# Mutating a minibinder against a Propionispira arboris relaxase domain

The target was a relaxase/mobilisation nuclease domain-containing protein from Propionispira arboris, possibly just one domain of it. Its binding site was a mostly helical surface with flanking loops, mixing hydrophobic and charged side chains.

Target sequence: MIVSVFKVISNENNTPEILYDKIIYIMNHSATQLDYIYGVNVNPFMAYKEMIFAKKVFGKMQGNAFLHFVLSFDNEDKINFSTIMEVGKKIGYFLAYNNIVGSHQVLLAMHTGTDNVHFHFLMNTIDIKSGARIDLWKPELYAMKDRISEILQSYDLSTIRKYTLADFKTA

Starting 83-residue minibinder: MKEFLKFFSKDSMSNEDFIVEKYWKKFKKEPKVSKKMKKKVKKLIKKSARQLDSDDDKAKKLGQAVLRVIMSGDLEEFEKLIN

Predicted starting complex, target first:
Amino acid sequence: MIVSVFKVISNENNTPEILYDKIIYIMNHSATQLDYIYGVNVNPFMAYKEMIFAKKVFGKMQGNAFLHFVLSFDNEDKINFSTIMEVGKKIGYFLAYNNIVGSHQVLLAMHTGTDNVHFHFLMNTIDIKSGARIDLWKPELYAMKDRISEILQSYDLSTIRKYTLADFKTA
Amino acid sequence: MKEFLKFFSKDSMSNEDFIVEKYWKKFKKEPKVSKKMKKKVKKLIKKSARQLDSDDDKAKKLGQAVLRVIMSGDLEEFEKLIN
């Protein structure tokens, strides 16, 4: 089967303390490396401080602290990590700017060494310009998946959803 | 290696030092802003960052309001704030 998987990771306690733990997890030296880490509107090495500072500025320390997304690539896609990293950055910019009005901080890291290469994305729930909090529900998630599939398709990568029959006819 | 270890510190930098590093360095390069105005802005930014941790609710809210304008990147609104 040739599909990429994009999903939202549920967190029972979505707090600043858990945000810190997630940053430590996705930046883990054994799972990623410096070249596979990137920040949109955030310095990766100061990500916790920057995200918390933004929350303090808007008085939004309560409520869900982050959104956590995972994108797994099909291991049958023959791509180099440089190209995958470029794709991850484009998705990071999409999450930060085009998914919701305004600008969000997004930390991303490519994890290697498993069966499937995958990205973790950690997104601050507040817009750093307006302070507006984002809440995702199913219609927004489906729209997001469609836009991410368009980015994947532009790199000849497996999409999350099968909207075009042309991709299957050429396989 | 030492770059990754910085991720483990929750209090690696004061709010004041952080805002200077993150936002002031970009602003000081703006050619349309005079030297006198840049100095005034730097003092304002540092004061507002200190106010985030104030026990005085009015001081905290004032600091938040100034920092929100700075973080928005709206130069026109920022000029109104300092004039």

Every structure and binding effect described here was computed rather than measured. Each trial mutated the best design so far, called the template, and was compared with it.

## Trial 1: Leu52Ala

Leu52, in the binder's second helix, rested against target Phe53, Lys56 and Val57. Following Leu52Ala, the target was predicted to be bound far worse than by the template. The binder could no longer be placed reliably, probably because a methyl group left too much of this hydrophobic patch uncovered.

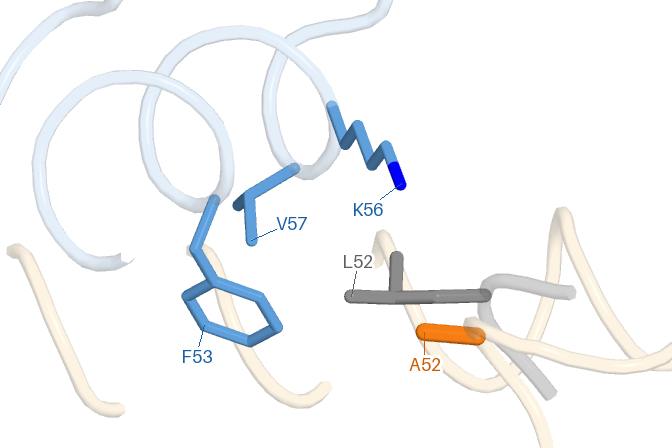
Leu52Ala near target Phe53, Lys56 and Val57, with the old side chain gray, the new one orange and target residues blue. In every panel, a dashed line is a polar contact in that particular model; some don't hold up in repeat predictions, and the text doesn't count them.

## Trial 2: Ser72Ala

Ser72, in the binder's third helix, only grazed target Lys129. Against the target, the Ser72Ala form was predicted to perform on a par with the template, which was retained. Alanine made no lasting contact, suggesting that the hydroxyl had contributed little.

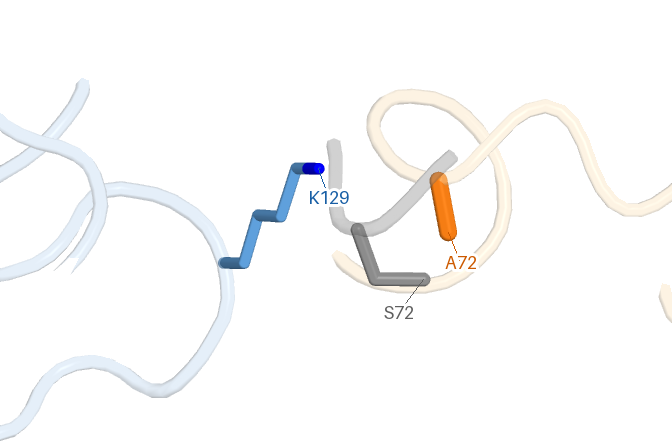
Ser72Ala beside target Lys129.

## Trial 3: Ser72Phe

Next, the same serine beside target Lys129 became phenylalanine. The resulting design was a looser predicted binder than the template. The ring reached target Phe58 and Ile128, but binder Phe8 lost its backbone hydrogen bond to target Tyr20, and binder Lys10 left Tyr20 and Tyr48. Accommodating a rigid ring may have shifted the binder at its N-terminal loop's expense.

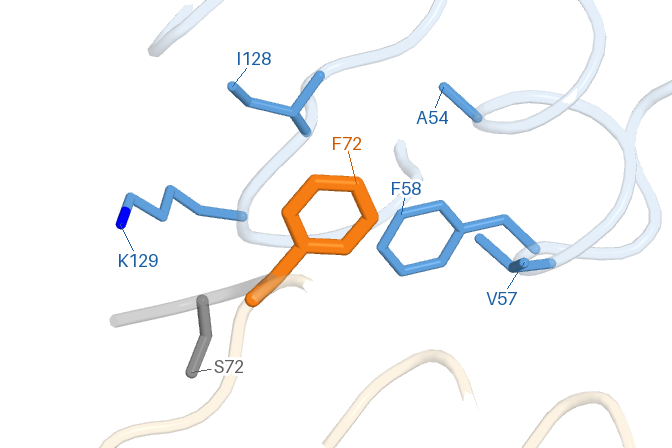
Ser72Phe with target Ala54, Val57, Phe58, Ile128 and Lys129.

## Trial 4: Lys10Ala+Asn15Leu+Leu67Gln

Binder Lys10 lay against target Tyr20 and Tyr48. Asn15, in the first helix, hydrogen-bonded to target Lys49 and touched Phe53, while Leu67, in the third, covered target Phe53 and Val57. Together, the mutations weakened predicted binding.

On the target, Ala10 now met Met46, Leu15 met Lys56, and Gln67 kept only Phe53. The binder's loop rearranged, and its Phe18 left target Phe53. Losing Asn15's hydrogen bond or making position 67 polar could each have hurt, but neither was tested alone here.

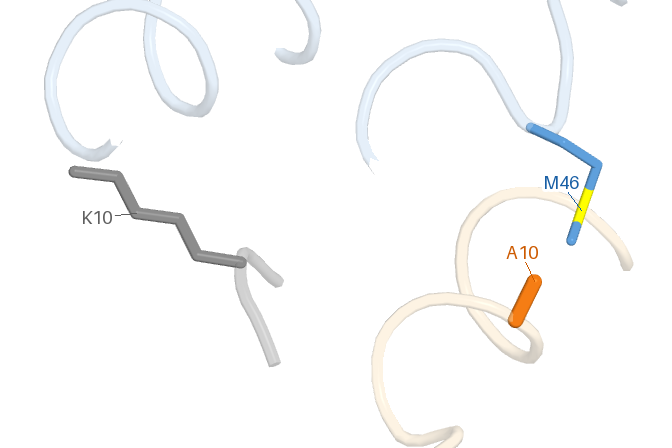
Lys10Ala near target Met46, with the old binder laid onto the new pose.

## Trial 5: Gln64Lys

Gln64, in the binder's third helix, hydrogen-bonded to the backbone of target Lys56 and leaned on Val57. Were the binder to take on Gln64Lys, the prediction ran, it would suffer a large loss of binding. No dependable pose emerged. A longer, charged side chain presumably could not reproduce the amide's fit against the backbone.

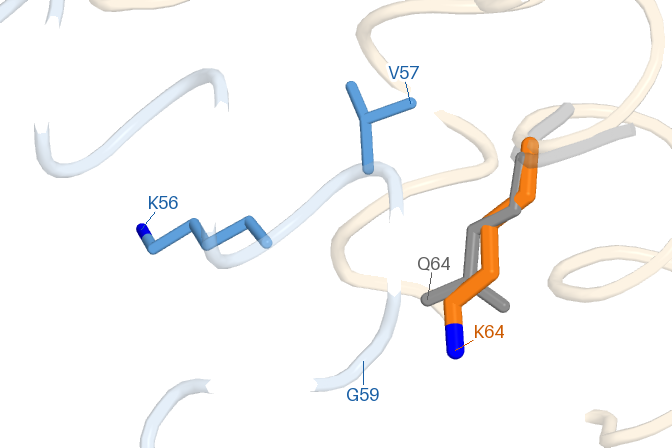
Gln64Lys with target Lys56, Val57 and Gly59.

## Trial 6: Met1Gln+Phe7Met+Gln64Phe

In the binder's loop, Met1 brushed target His29 and Phe7 sat against target Phe45, while Gln64 held the target's Lys56 backbone. Following these mutations, predicted binding fell far below the template's. The pose became uncertain, leaving no contacts from which to apportion blame.

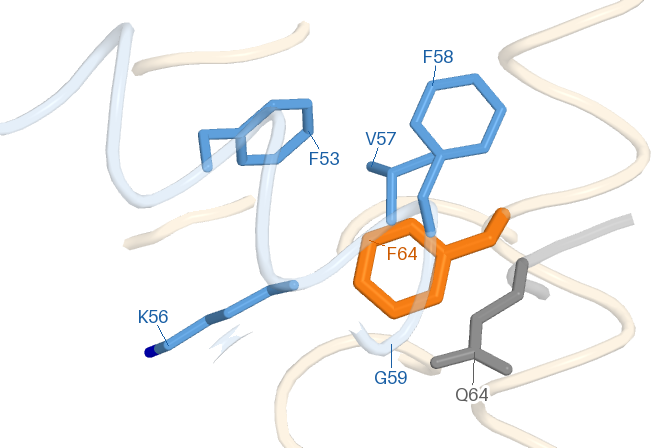
Gln64Phe with target Phe53, Lys56, Val57, Phe58 and Gly59, the variant laid onto the earlier design's pose.

## Trial 7: Gln64Phe

This trial changed only Gln64, the partner of target Lys56 and Val57. The Gln64Phe form performed far worse than the template in the prediction, again without a reliable pose. This mutation was therefore enough to account for the previous result, probably because a bulky ring could not replace the hydrogen bond.

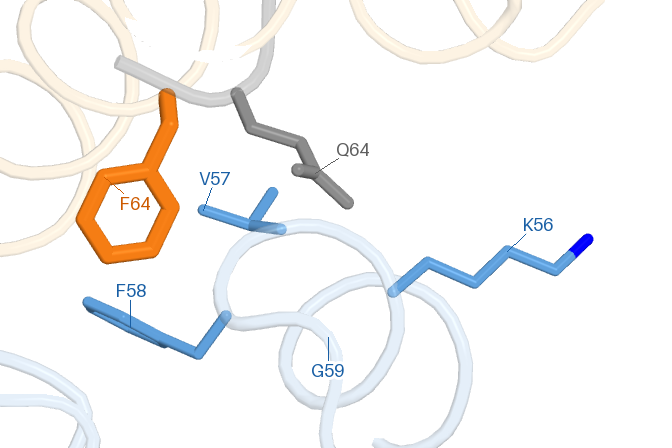
Gln64Phe with target Lys56, Val57, Phe58 and Gly59.

## Trial 8: Leu67Asp

Binder Leu67, which covered target Phe53 and Val57, was replaced with aspartate. This gave a much looser predicted binder than the template, with no trustworthy placement. Burying a carboxylate against nonpolar side chains costs hydration, the likely problem here.

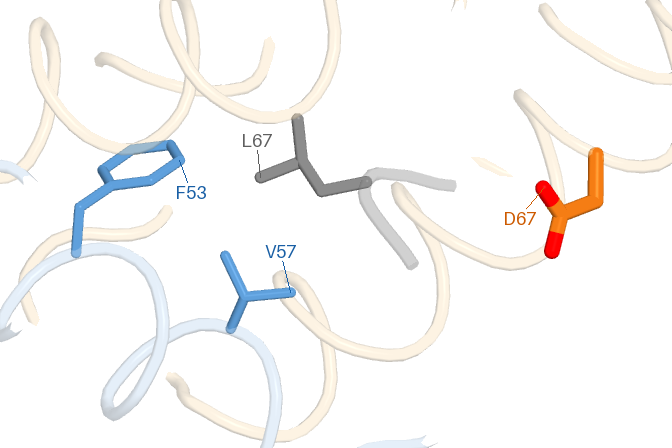
Leu67Asp with target Phe53 and Val57, the variant laid onto the earlier design's pose.

## Trial 9: Ile19Val

Ile19, in the binder's first helix, touched target Phe53. Ile19Val greatly improved predicted binding, and this design became the template. Valine touched the same residue, so the contacts did not explain the gain. Removing one carbon may have let the helix settle more comfortably.

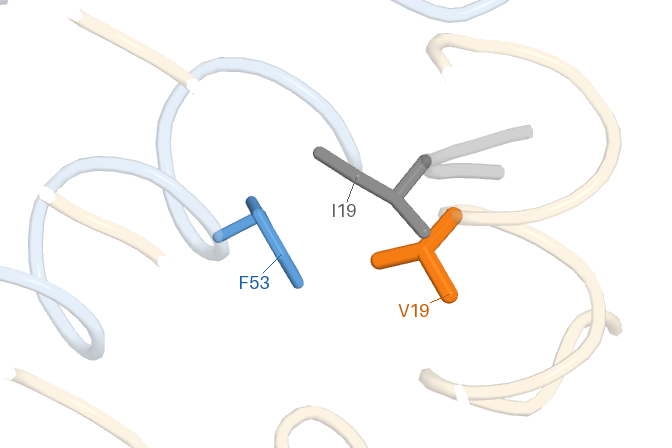
Ile19Val against target Phe53.

## Trial 10: Glu3Lys+Asp11Lys+Leu67Phe

Binder loop residues Glu3 and Asp11 had no persistent target partners, whereas Leu67 lay over target Phe53 and Val57. With all three mutations, the result was an improvement in predicted binding, and they joined Val19 in the template.

Lys3 remained unengaged, Lys11 lay against target Tyr20 and Tyr48, and Phe67 kept leucine's partners. Binder Glu21 gained target Met46 and binder Met71 gained Ile128, although Leu52 lost target Lys56. Lysine's long chain suits aromatic faces and phenylalanine offers more hydrophobic surface, but no single mutation could be credited.

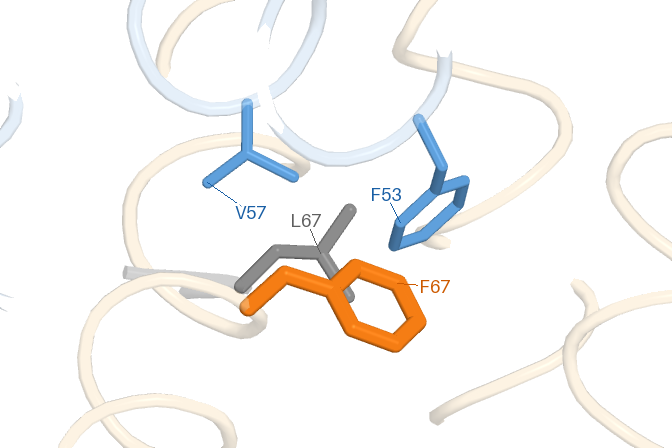
Leu67Phe against target Phe53 and Val57.

## Trial 11: Asn15Ile

Binder Asn15 still hydrogen-bonded to target Lys49 and touched Phe53. Following Asn15Ile, the target was expected to be bound far worse than by the template. Isoleucine touched Lys49 without the hydrogen bond, and binder Lys11, Glu21 and Arg68 let go of target Tyr48, Met46 and Val57, respectively. Together with the earlier leucine variant, this suggested that the polar amide helped position the binder.

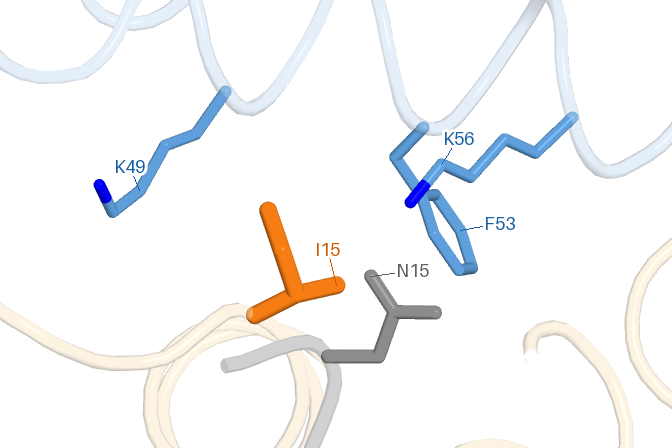
Asn15Ile with target Lys49, Phe53 and Lys56.

## Trial 12: Phe7Val+Phe8Thr+Arg68Phe

In this template, Phe7 nestled against target Ile24, Met27 and Phe45, and Phe8 skimmed Phe45. Arg68, in the third helix, hydrogen-bonded to the target's Val57 backbone and contacted Val57 and Phe58. The triple mutant's computed performance was far below the template's.

Val7 and Thr8 made only glancing contacts, and Phe68 retained just target Phe58. Lost aromatic packing, the missing hydrogen bond or both could have been responsible.

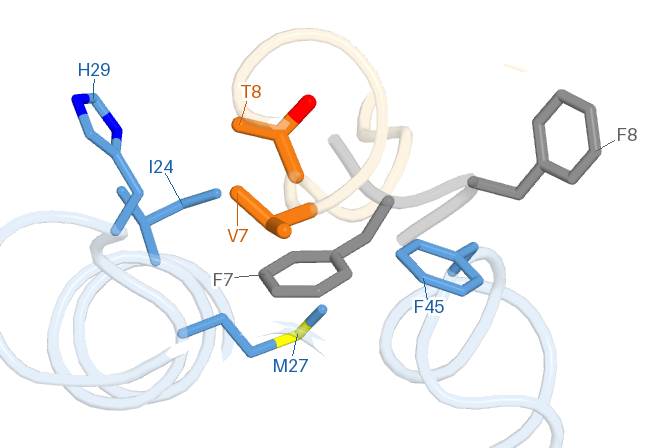
Phe8Thr and Phe7Val with target Ile24, Met27, His29 and Phe45, the old binder laid onto the new pose.

## Trial 13: Phe8Ser+Met13Leu+Gln64Glu

Binder Phe8 skimmed target Phe45, Met13 made a backbone hydrogen bond to target Lys49, and Gln64 bonded to the target's Lys56 backbone. The mutant was a much looser predicted binder than the template.

Ser8 grazed target Tyr20 and Ile24, and Leu13 preserved the backbone bond. Glu64 touched target Val57 but lost its hydrogen bond, while binder Leu52 and Arg68 lost their packing against Val57. A carboxylate cannot donate to a backbone carbonyl, making Gln64Glu a plausible, though not isolated, cause.

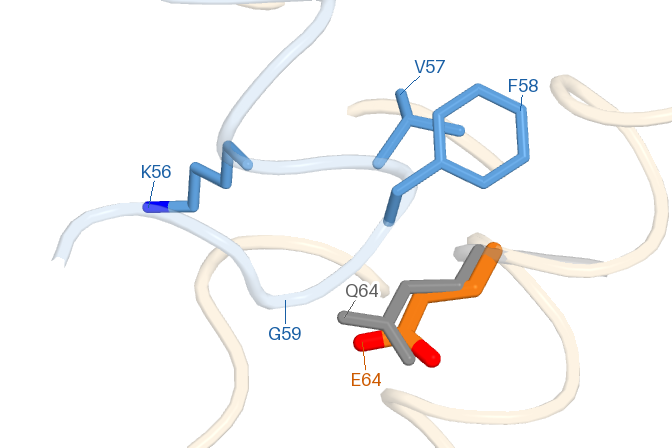
Gln64Glu with target Lys56, Val57, Phe58 and Gly59.

## Trial 14: Phe4Ile+Ser9Ile+Lys10Met

Binder Phe4 rested on target Phe45, Ser9 shared a backbone-to-backbone hydrogen bond with that residue, and Lys10 now had no regular partner. These mutations had essentially no effect on predicted binding and were not kept. Ile4 brushed target Tyr20, Ile9 disengaged, and Met10 lightly met target Phe45, Met46 and Lys49. This part of the loop apparently tolerated rearrangement.

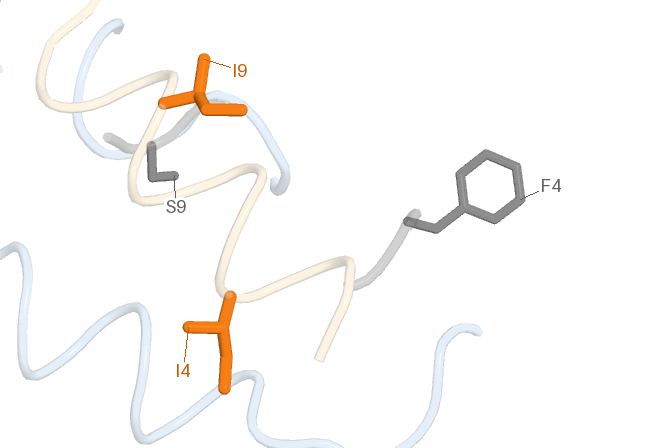
Phe4Ile and Ser9Ile, with the old binder laid onto the new pose and no target residue near enough to draw.

## Trial 15: Phe18Asn

Phe18, in the binder's first helix, spanned target Met46, Lys49, Glu50 and Phe53. Swapping it for asparagine brought a large predicted loss of binding. Asn18 reached only Met46, and binder Asn15 lost both target Lys49 and Phe53. The ring had probably both filled this surface and kept its neighbour in position.

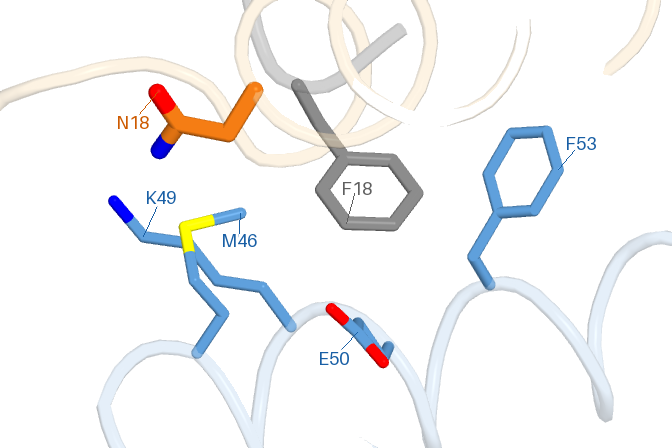
Phe18Asn with target Met46, Lys49, Glu50 and Phe53.

## Trial 16: Ser72Arg

Binder Ser72 still made only fleeting contact with target Lys129. Following Ser72Arg, the target was predicted to be bound about as well as by the template, which stayed unchanged. Arginine likewise just grazed Lys129. Unlike phenylalanine's ring, its flexible, polar side chain could presumably turn toward solvent.

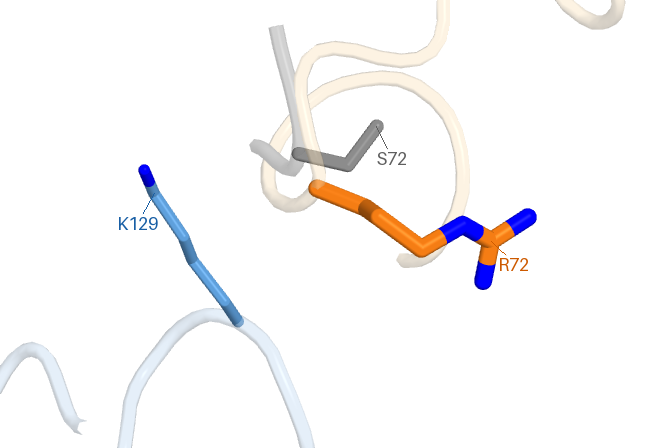
Ser72Arg beside target Lys129.

## The final design and what the predictions favored

The best design, from trial 10, carried Glu3Lys+Asp11Lys+Ile19Val+Leu67Phe. It had a confidently modelled interface and far better predicted binding than the start.

Final sequence: MKKFLKFFSKKSMSNEDFVVEKYWKKFKKEPKVSKKMKKKVKKLIKKSARQLDSDDDKAKKLGQAVFRVIMSGDLEEFEKLIN

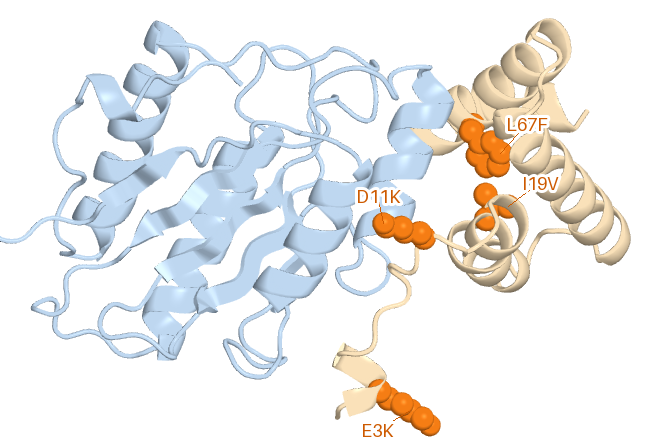
The final complex, with the target pale blue, the binder pale orange and side chains changed from the start as orange spheres.

The predictions favored hydrophobic cover over target Phe53 and Val57: on the binder, leucine at 52, an aromatic ring at 18, valine over isoleucine at 19, and a large nonpolar residue at 67. Around that core they favored the binder's amides, with Asn15 bonding to target Lys49 and Gln64 to the target's Lys56 backbone.

Binder Phe7, Lys11 and Arg68 also looked worth keeping, although they were only changed in combinations. The salt bridges from binder Lys22 to target Glu50 and binder Asp53 to target Lys56 went untested. Binder positions 4, 9 and 10 appeared tolerant when changed together, and 72 accepted alanine or arginine.

The predictions argued against trimming Leu52 to alanine, putting polar groups at 18 or 67, making 15 hydrophobic, replacing Gln64 with a charge or a ring, and placing phenylalanine at 72.